Target, a bacterial SMI1/KNR4 family protein or one domain of it: MNYLEFIEKAVTQDKRNVFSNYDGALDFVPNDLKAFYKKYNPSDVEINSVRFSPAEKLAAIQEEYSYLNAQFIFATCNGDPIFLHDGLVYTAPHGVNNPKWELLAKDINTYFSSLVVKSFS

Starting nanobody (VHH): QVQLVESGGGVVQAGGSLRLSCAASGSDFITLAMAWYRQAPGNVRRLVAAIARRIPYINYEDSVRGRFTISRDNAENTVSLQMNSLKPEDTAIYYCNVTFFREDNGEVRESWGQGTQVTVSS

The two are predicted to dock like this:
């Protein structure tokens, strides 16, 4: 995975976006994201209105959105969770019973690439 | 290890133009982004413009959009800020900033220039 372009986008958009090594437990993190969180823990990161959960808060965000029965939540956009399920990346509206899942990307690499190439003005 | 050399500041009348330049030098680093910040008297240092190294992405502060143009020369590892239609409100110390990845130890770091004064007379 080439996370350097993603980090480059983040720090260019706002230098307060911070990535750091993480030494804590990551057993519950899917393999798709485990290497990312270990090397580049998004300690305080928002890109294109997408706020990444830092490793320290990953367990709490799973509980917050447990009603989805999603495999792994890792970010939010305007309160809507962004999550991995069966290797696919989805979002769903918050505050709705039995929300419809919207597919955002076929895998985590494609999702990260989509955040790099999107333009904002 | 990353040295920044800034130039181009000075005093100009309102409506005038200035061009700031900053060259980054050193060994064993990969630039991720280059930026200009400014600090007006009594205020915190704030972003003016930032440009990514490889991806086609530029970020401008709203008050300079359309008047200032950030550009970079990847071969010379230089960032420039063309400042047109200058206003007294643009008076500040302007700082070059580089975010880079160190090849020898794998860390993301930043470096700041010493600052250059820009003064816009009314």
């Amino acid at each position: 995975m080439n996370y350097l372009e993603f980090i480059e986008k983040a720090v260019t958009q706002d230098k307060r976006n911070v990535f750091s090594n993480y030494d804590g437990a990551l057993d519950f993190v899917p393999n798709d994201l485990k290497a990312f969180y270990k090397k580049y823990n998004p300690s305080d990161v928002e890109i294109n209105s997408v706020r990444f959960s830092p490793a320290e808060k990953l367990a709490a965000i799973q509980e917050e959105y447990s009603y989805l029965n999603a495999q792994f939540i890792f970010a939010t956009c305007n309160g809507d969770p962004i999550f991995l399920h069966d290797g696919l990346v989805y979002t769903a509206p918050h505050g709705v019973n039995n929300p419809k899942w919207e597919l955002l990307a076929k895998d985590i690499n494609t999702y990260f690439s989509s955040l790099v190439v999107k333009s904002f003005s | 290890q990353v040295q920044l050399v800034e130039s181009g500041g000075g005093v100009v009348q309102a409506g005038g133009s200035l061009r700031l330049s900053c060259a980054a030098s050193g060994s064993d680093f990969i630039t991720l982004a280059m930026a200009w910040y400014r600090q007006a008297p009594g205020n915190v240092r704030r972003l003016v413009a930032a440009i990514a190294r490889r991806i086609p992405y530029i970020n401008y502060e709203d008050s300079v959009r359309g008047r200032f143009t950030i550009s970079r020369d990847n071969a010379e590892n230089t960032v420039s800020l063309q400042m047109n239609s200058l206003k007294p409100e643009d008076t500040a110390i302007y700082y070059c900033n580089v975010t880079f990845f160190r090849e020898d130890n794998g860390e993301v770091r930043e470096s700041w220039g010493q600052g250059t004064q820009v003064t816009v007379s009314s």

The target site combines a helical face running from Leu4 to Gln13, a strand carrying Phe19 and Ser20, and nearby residues including Lys15, Asn21, Lys39, Tyr40 and Val116. Numbering is sequential along each chain and follows no antibody scheme.

All structures and effects on binding here come from computation, and none is measured. Each step alters the incumbent, the best nanobody so far, beginning with a design that cannot be placed reliably on the target.

## Step 1: Position 33

Problem: What does Ala33 to Pro in the binder's CDR1 do?

Solution: The modelled interface deteriorates. Neither version has a dependable placement, so contacts cannot explain why.

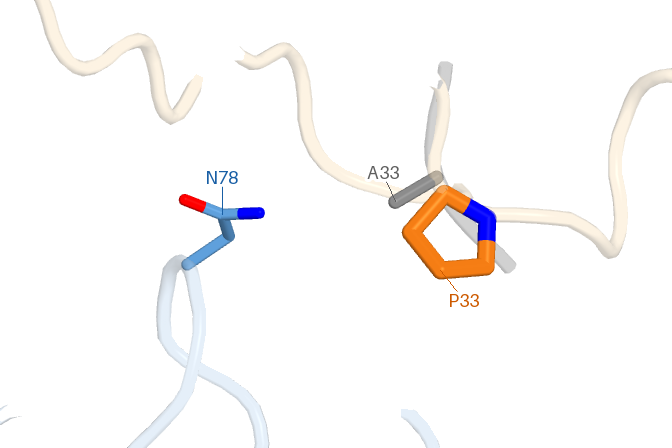
Ala33 to Pro near target Asn78, with the old binder overlaid on the new pose, the old side chain gray, the new orange and target residues blue. Here and below, any dashes link polar atoms that lie close in one sampled model; the text counts only contacts that most of the models share.

## Step 2: Position 107

Problem: How does Glu107 to Gly in CDR3 fare?

Solution: A large predicted gain makes this the incumbent. The binder now settles into a defined pose, with Gly107 hydrogen-bonded to target Lys39, backbone to backbone. Having no side chain probably lets glycine approach closely or bend as this bond requires.

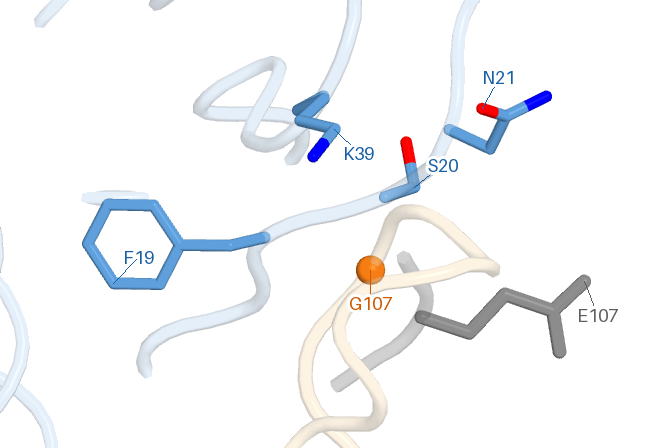
Glu107 to Gly, overlaid beside target Phe19, Ser20, Asn21 and Lys39.

## Step 3: Position 57

Problem: What follows from Tyr57 to Asn in CDR2?

Solution: The result is a predicted loss, so Tyr57 stays. Its ring rests against target Lys9, Thr12 and Gln13, which the smaller asparagine only grazes. Binder Ala50 gains contact with target Thr12, but binder Ile55 loses its backbone hydrogen bond to target Glu8.

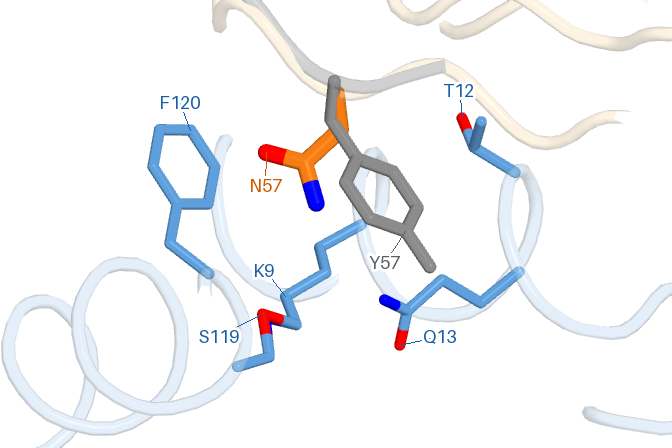
Tyr57 to Asn with target Lys9, Thr12, Gln13, Ser119 and Phe120.

## Step 4: Positions 101 and 103

Problem: What happens with Phe101 to Trp and Glu103 to Ser in CDR3?

Solution: The modelled interface deteriorates. Tryptophan keeps phenylalanine's contact with target Tyr40 but not Leu4, and serine gives up the backbone hydrogen bond to target Lys39. Either change could be responsible.

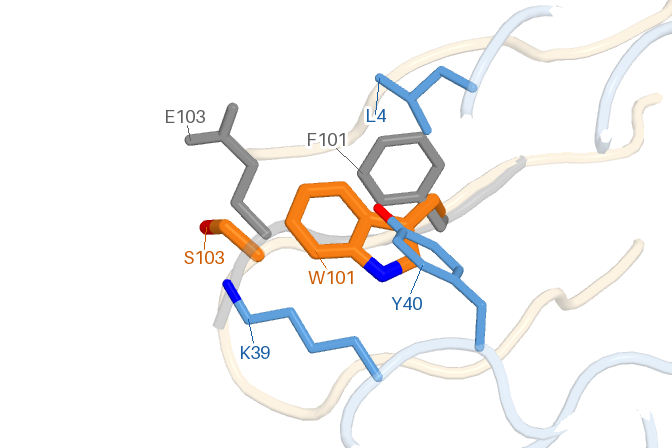
Phe101 to Trp and Glu103 to Ser with target Leu4, Lys39 and Tyr40.

## Step 5: Positions 53 and 101

Problem: What comes of Arg53 to Asn in CDR2 with Phe101 to Val in CDR3?

Solution: The modelled interface improves, and both substitutions carry forward. Where Arg53 only brushes target Glu8, Asn53 makes a backbone hydrogen bond to it, and binder Ile55 now lies against it too. Val101 keeps target Tyr40 but loses Leu4, while binder Ala33 leaves target Thr12. The closer fit around Glu8 may outweigh these losses, though neither substitution is tested alone.

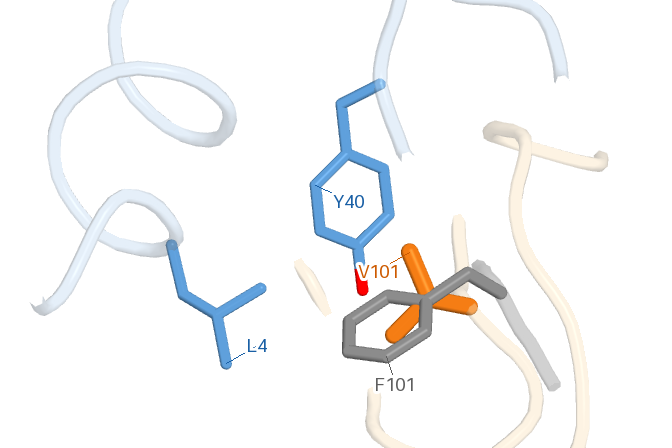
Phe101 to Val with target Leu4 and Tyr40.

## Step 6: Positions 32 and 59

Problem: How do Leu32 to Pro in CDR1 and Asn59 to Leu in CDR2 fare?

Solution: The predicted loss is large, and the pose shifts. Leu32's packing against target Leu4 and Glu8 disappears, as do Asn59's hydrogen bonds to the target backbone at Thr12 and Gln13. A leucine side chain cannot make such bonds, and proline may distort CDR1.

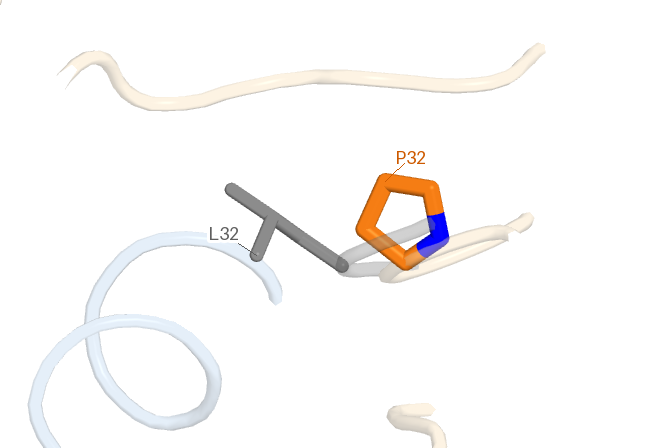
Leu32 to Pro in overlay, with no target residue near enough to draw.

## Step 7: Position 108

Problem: What is the effect of Val108 to Ile in CDR3?

Solution: It brings a predicted loss. Valine both packs against target Phe19 and pairs with its backbone. Isoleucine keeps the packing and reaches target Tyr40 but loses the hydrogen bond, perhaps because its extra bulk pushes the backbones apart.

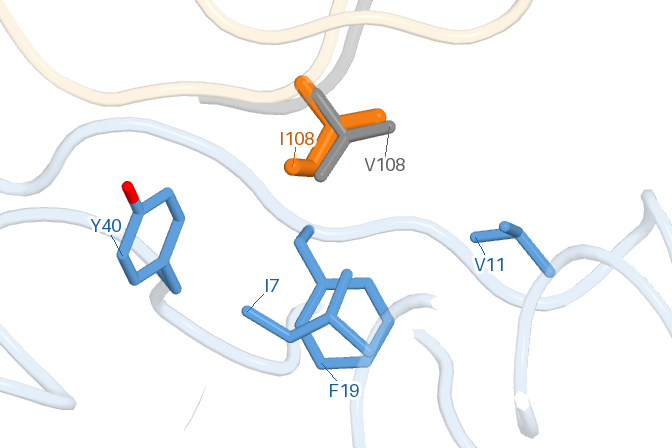
Val108 to Ile with target Ile7, Val11, Phe19 and Tyr40.

## Step 8: Positions 32 and 99

Problem: What do Leu32 to Ile in CDR1 and Thr99 to Ala in CDR3 do together?

Solution: They yield a predicted gain and join the incumbent. Ile32 keeps target Glu8 and trades Leu4 for Ile7 and Val11, while Ala99 largely gives up threonine's contact with Val11. Isoleucine may suit this hydrophobic patch, with alanine making room, but their contributions cannot be separated.

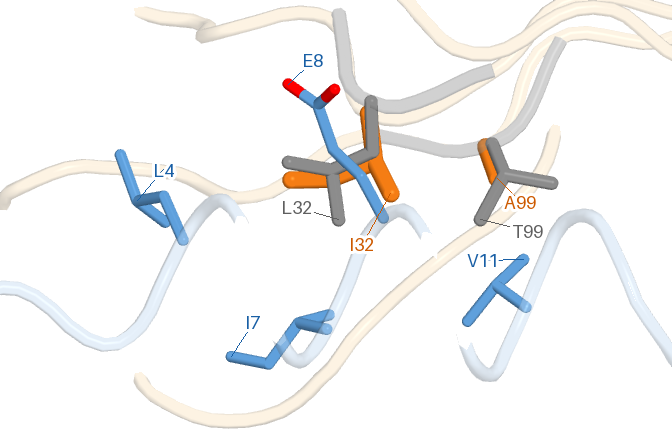
Leu32 to Ile and Thr99 to Ala with target Leu4, Ile7, Glu8 and Val11.

## Step 9: Position 32

Problem: How does the design respond to Ile32 to Arg?

Solution: Its modelled interface deteriorates. The binder moves to another pose, exchanging isoleucine's packing against target Ile7, Glu8 and Val11 for a glancing contact with Glu63. A long, charged side chain seems ill suited to that largely nonpolar patch.

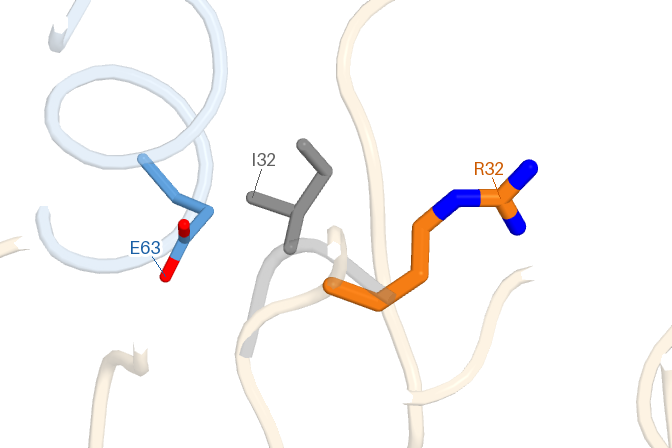
Ile32 to Arg, overlaid near target Glu63.

## Step 10: Positions 57 and 106

Problem: What results from Tyr57 to Thr in CDR2 and Gly106 to Asn in CDR3?

Solution: The prediction is essentially unchanged, and the incumbent stays. Threonine retains target Lys9 and Thr12 but loses Gln13. Asn106 packs against target Asn21 and Lys39, which glycine hardly reaches, and hydrogen-bonds to Asn21. Binder Leu47 and Asn97 also engage target Lys15, and binder Arg102 adds a backbone bond to target Lys39. These additions may offset the missing ring.

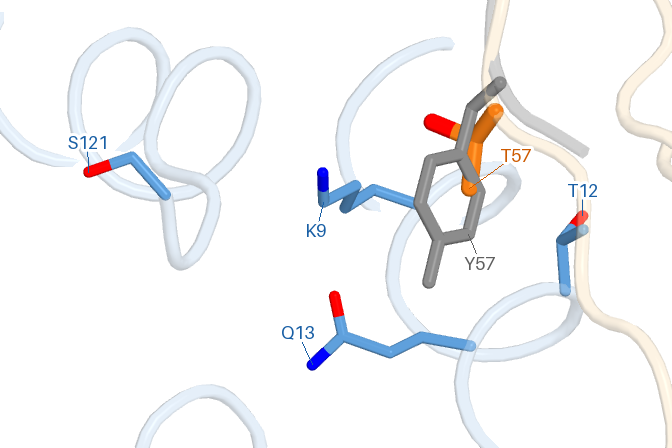
Tyr57 to Thr with target Lys9, Thr12, Gln13 and Ser121.

## Step 11: Positions 30 and 59

Problem: What about Ile30 to His in CDR1 with Asn59 to Gly in CDR2?

Solution: A predicted loss follows. Position 30 sheds only a faint contact with target Leu4, whereas position 59 loses its hydrogen bonds to target Thr12 and Gln13 and its packing, the likelier cost. New contacts from binder Tyr57 to target Phe120 and from binder Gly106 to target Asn21 do not compensate.

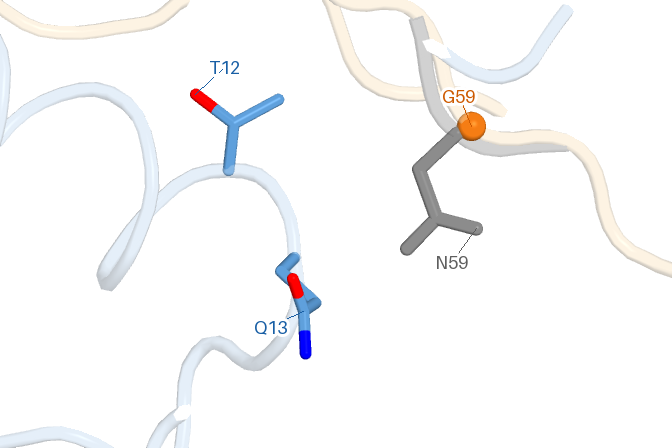
Asn59 to Gly with target Thr12 and Gln13.

## Step 12: Position 107

Problem: What does Gly107 to Glu do in the present CDR3?

Solution: The modelled interface deteriorates sharply. Glutamate merely skims target Asn21, and the backbone bonds from binder positions 107 and 103 to target Lys39 both vanish. Binder Ile32 and Val101 also lose target Val11 and Tyr40, respectively, suggesting that one side chain here can unseat neighbouring contacts.

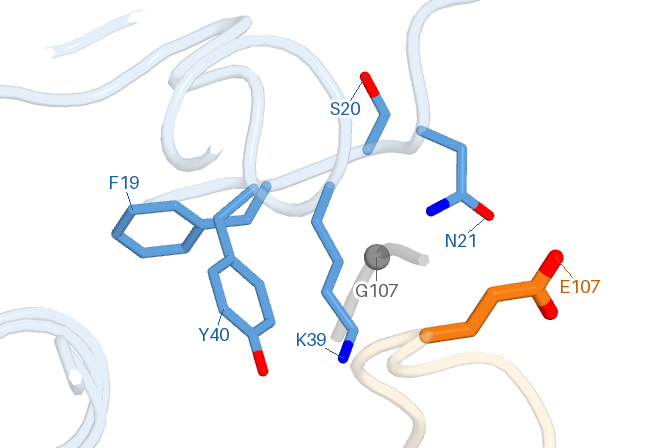
Gly107 to Glu with target Phe19, Ser20, Asn21, Lys39 and Tyr40.

## Step 13: Positions 57 and 107

Problem: How do Tyr57 to Trp in CDR2 and Gly107 to Ser in CDR3 turn out?

Solution: They cause a large predicted loss. No reliable pose remains to preserve Tyr57's helix packing or Gly107's bond to target Lys39. Even serine may be too large at 107, although the bulkier tryptophan could also be responsible.

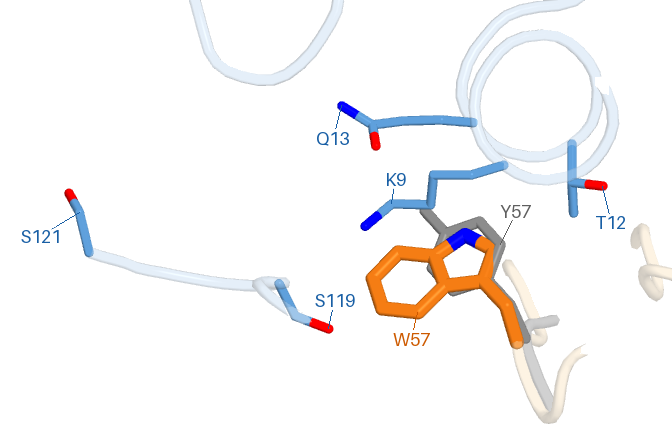
Tyr57 to Trp with target Lys9, Thr12, Gln13, Ser119 and Ser121.

## Step 14: Positions 55 and 107

Problem: What follows from Ile55 to Ala in CDR2 and Gly107 to Leu in CDR3?

Solution: The modelled interface deteriorates severely, leaving the binder's placement uncertain. In the incumbent, Ile55 covers target Glu5, Glu8, Lys9 and Val116. Alanine is probably too small for that, while leucine may obstruct the backbone's approach to target Lys39.

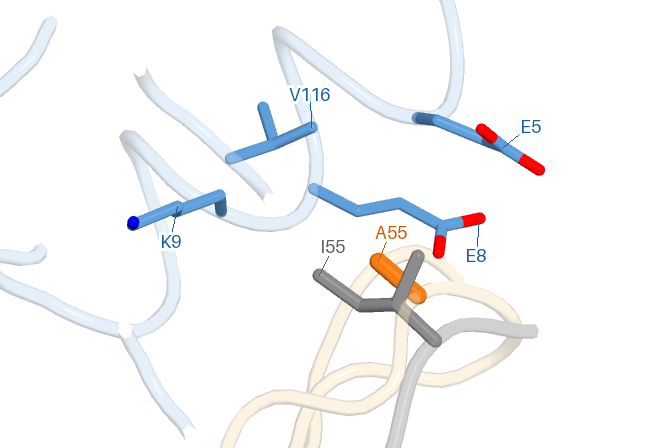
Ile55 to Ala with target Glu5, Glu8, Lys9 and Val116.

## Step 15: Positions 101 and 106

Problem: What happens with Val101 to Phe and Gly106 to Asp in CDR3?

Solution: A large predicted loss results. Local contacts explain little, since position 101 still meets target Tyr40 and position 106 remains marginal. Elsewhere, binder Glu103 loses its backbone bond to target Lys39 and binder Ile55 leaves target Val116, so added bulk or charge may shift the loops.

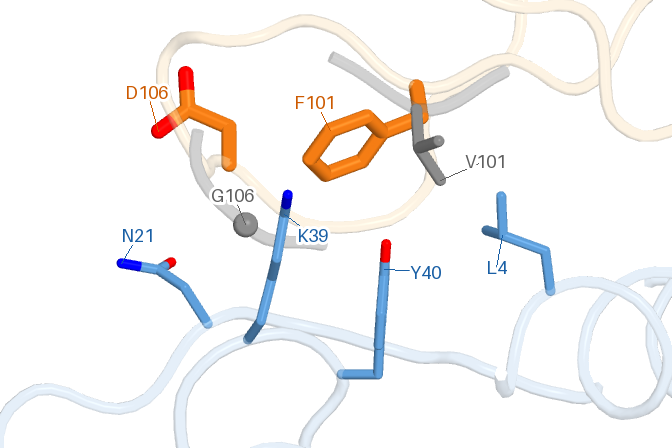
Val101 to Phe and Gly106 to Asp with target Leu4, Asn21, Lys39 and Tyr40.

## Step 16: Positions 32 and 107

Problem: What comes of Ile32 to Tyr in CDR1 with Gly107 to Val in CDR3?

Solution: The modelled interface deteriorates greatly. Tyrosine keeps isoleucine's partners, but valine loses the bond to target Lys39, making it the likelier cause. Binder Ile55 also releases target Glu8, and binder Asn59 loses its bond to target Thr12. New helix contacts from binder Ala33 and Ala52 do not make up the difference.

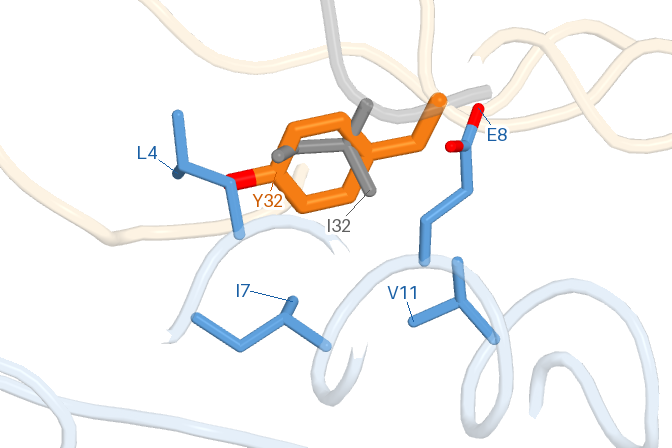
Ile32 to Tyr with target Leu4, Ile7, Glu8 and Val11.

## Step 17: Positions 102 and 107

Problem: How do Arg102 to Tyr and Gly107 to Lys in CDR3 fare?

Solution: The pair gives a predicted loss. Tyr102 drops arginine's faint contact with target Lys39, and Lys107 forfeits the backbone bond there, only brushing target Phe19, Ser20 and Asn21. Binder Val101 and Glu103 lose target Tyr40 and Lys39, respectively, again suggesting a displaced CDR3.

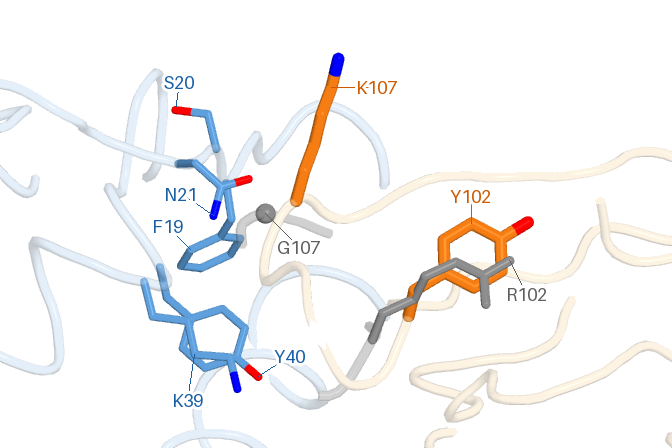
Gly107 to Lys and Arg102 to Tyr with target Phe19, Ser20, Asn21, Lys39 and Tyr40.

## What the target wants

The best design, from step 8: QVQLVESGGGVVQAGGSLRLSCAASGSDFITIAMAWYRQAPGNVRRLVAAIANRIPYINYEDSVRGRFTISRDNAENTVSLQMNSLKPEDTAIYYCNVAFVREDNGGVRESWGQGTQVTVSS

It carries Leu32 to Ile, Arg53 to Asn, Thr99 to Ala, Phe101 to Val and Glu107 to Gly, giving a confidently modelled interface and a large predicted gain over the start.

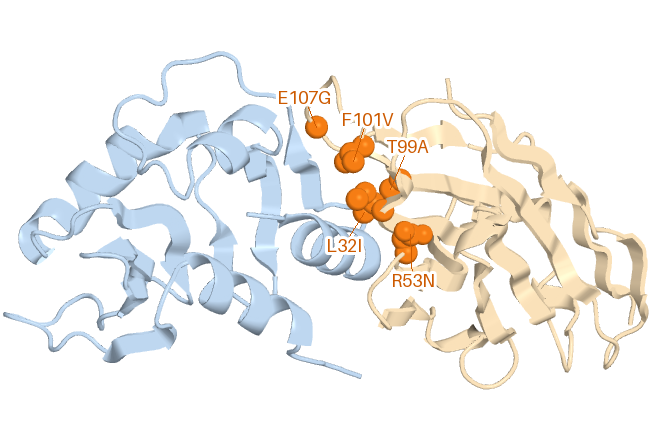
The whole complex, with the target pale blue, the binder pale orange and side chains that differ from the start as orange spheres.

Above all, the predictions favor a CDR3 whose backbone can reach the target. Binder Gly107 and Glu103 make backbone bonds to target Lys39, Val108 pairs with target Phe19, and compact Val101 rests on target Tyr40. Every design that replaces Gly107 shows a predicted loss, though only glutamate is tested alone.

Along the target helix, they favor hydrophobic binder residues at 32 and 55, tyrosine at 57, and asparagine at 59 to bond with the target backbone. Binder Asn53, Arg54 and Ile55 gather backbone hydrogen bonds around target Glu8, and Arg54 adds a salt bridge.

The predictions argue against a side chain at 107, extra bulk at 108, arginine at 32 and asparagine at 57. Paired substitutions also caution, less firmly, against proline at 32, aromatic rings at 101 and removing the amide at 59.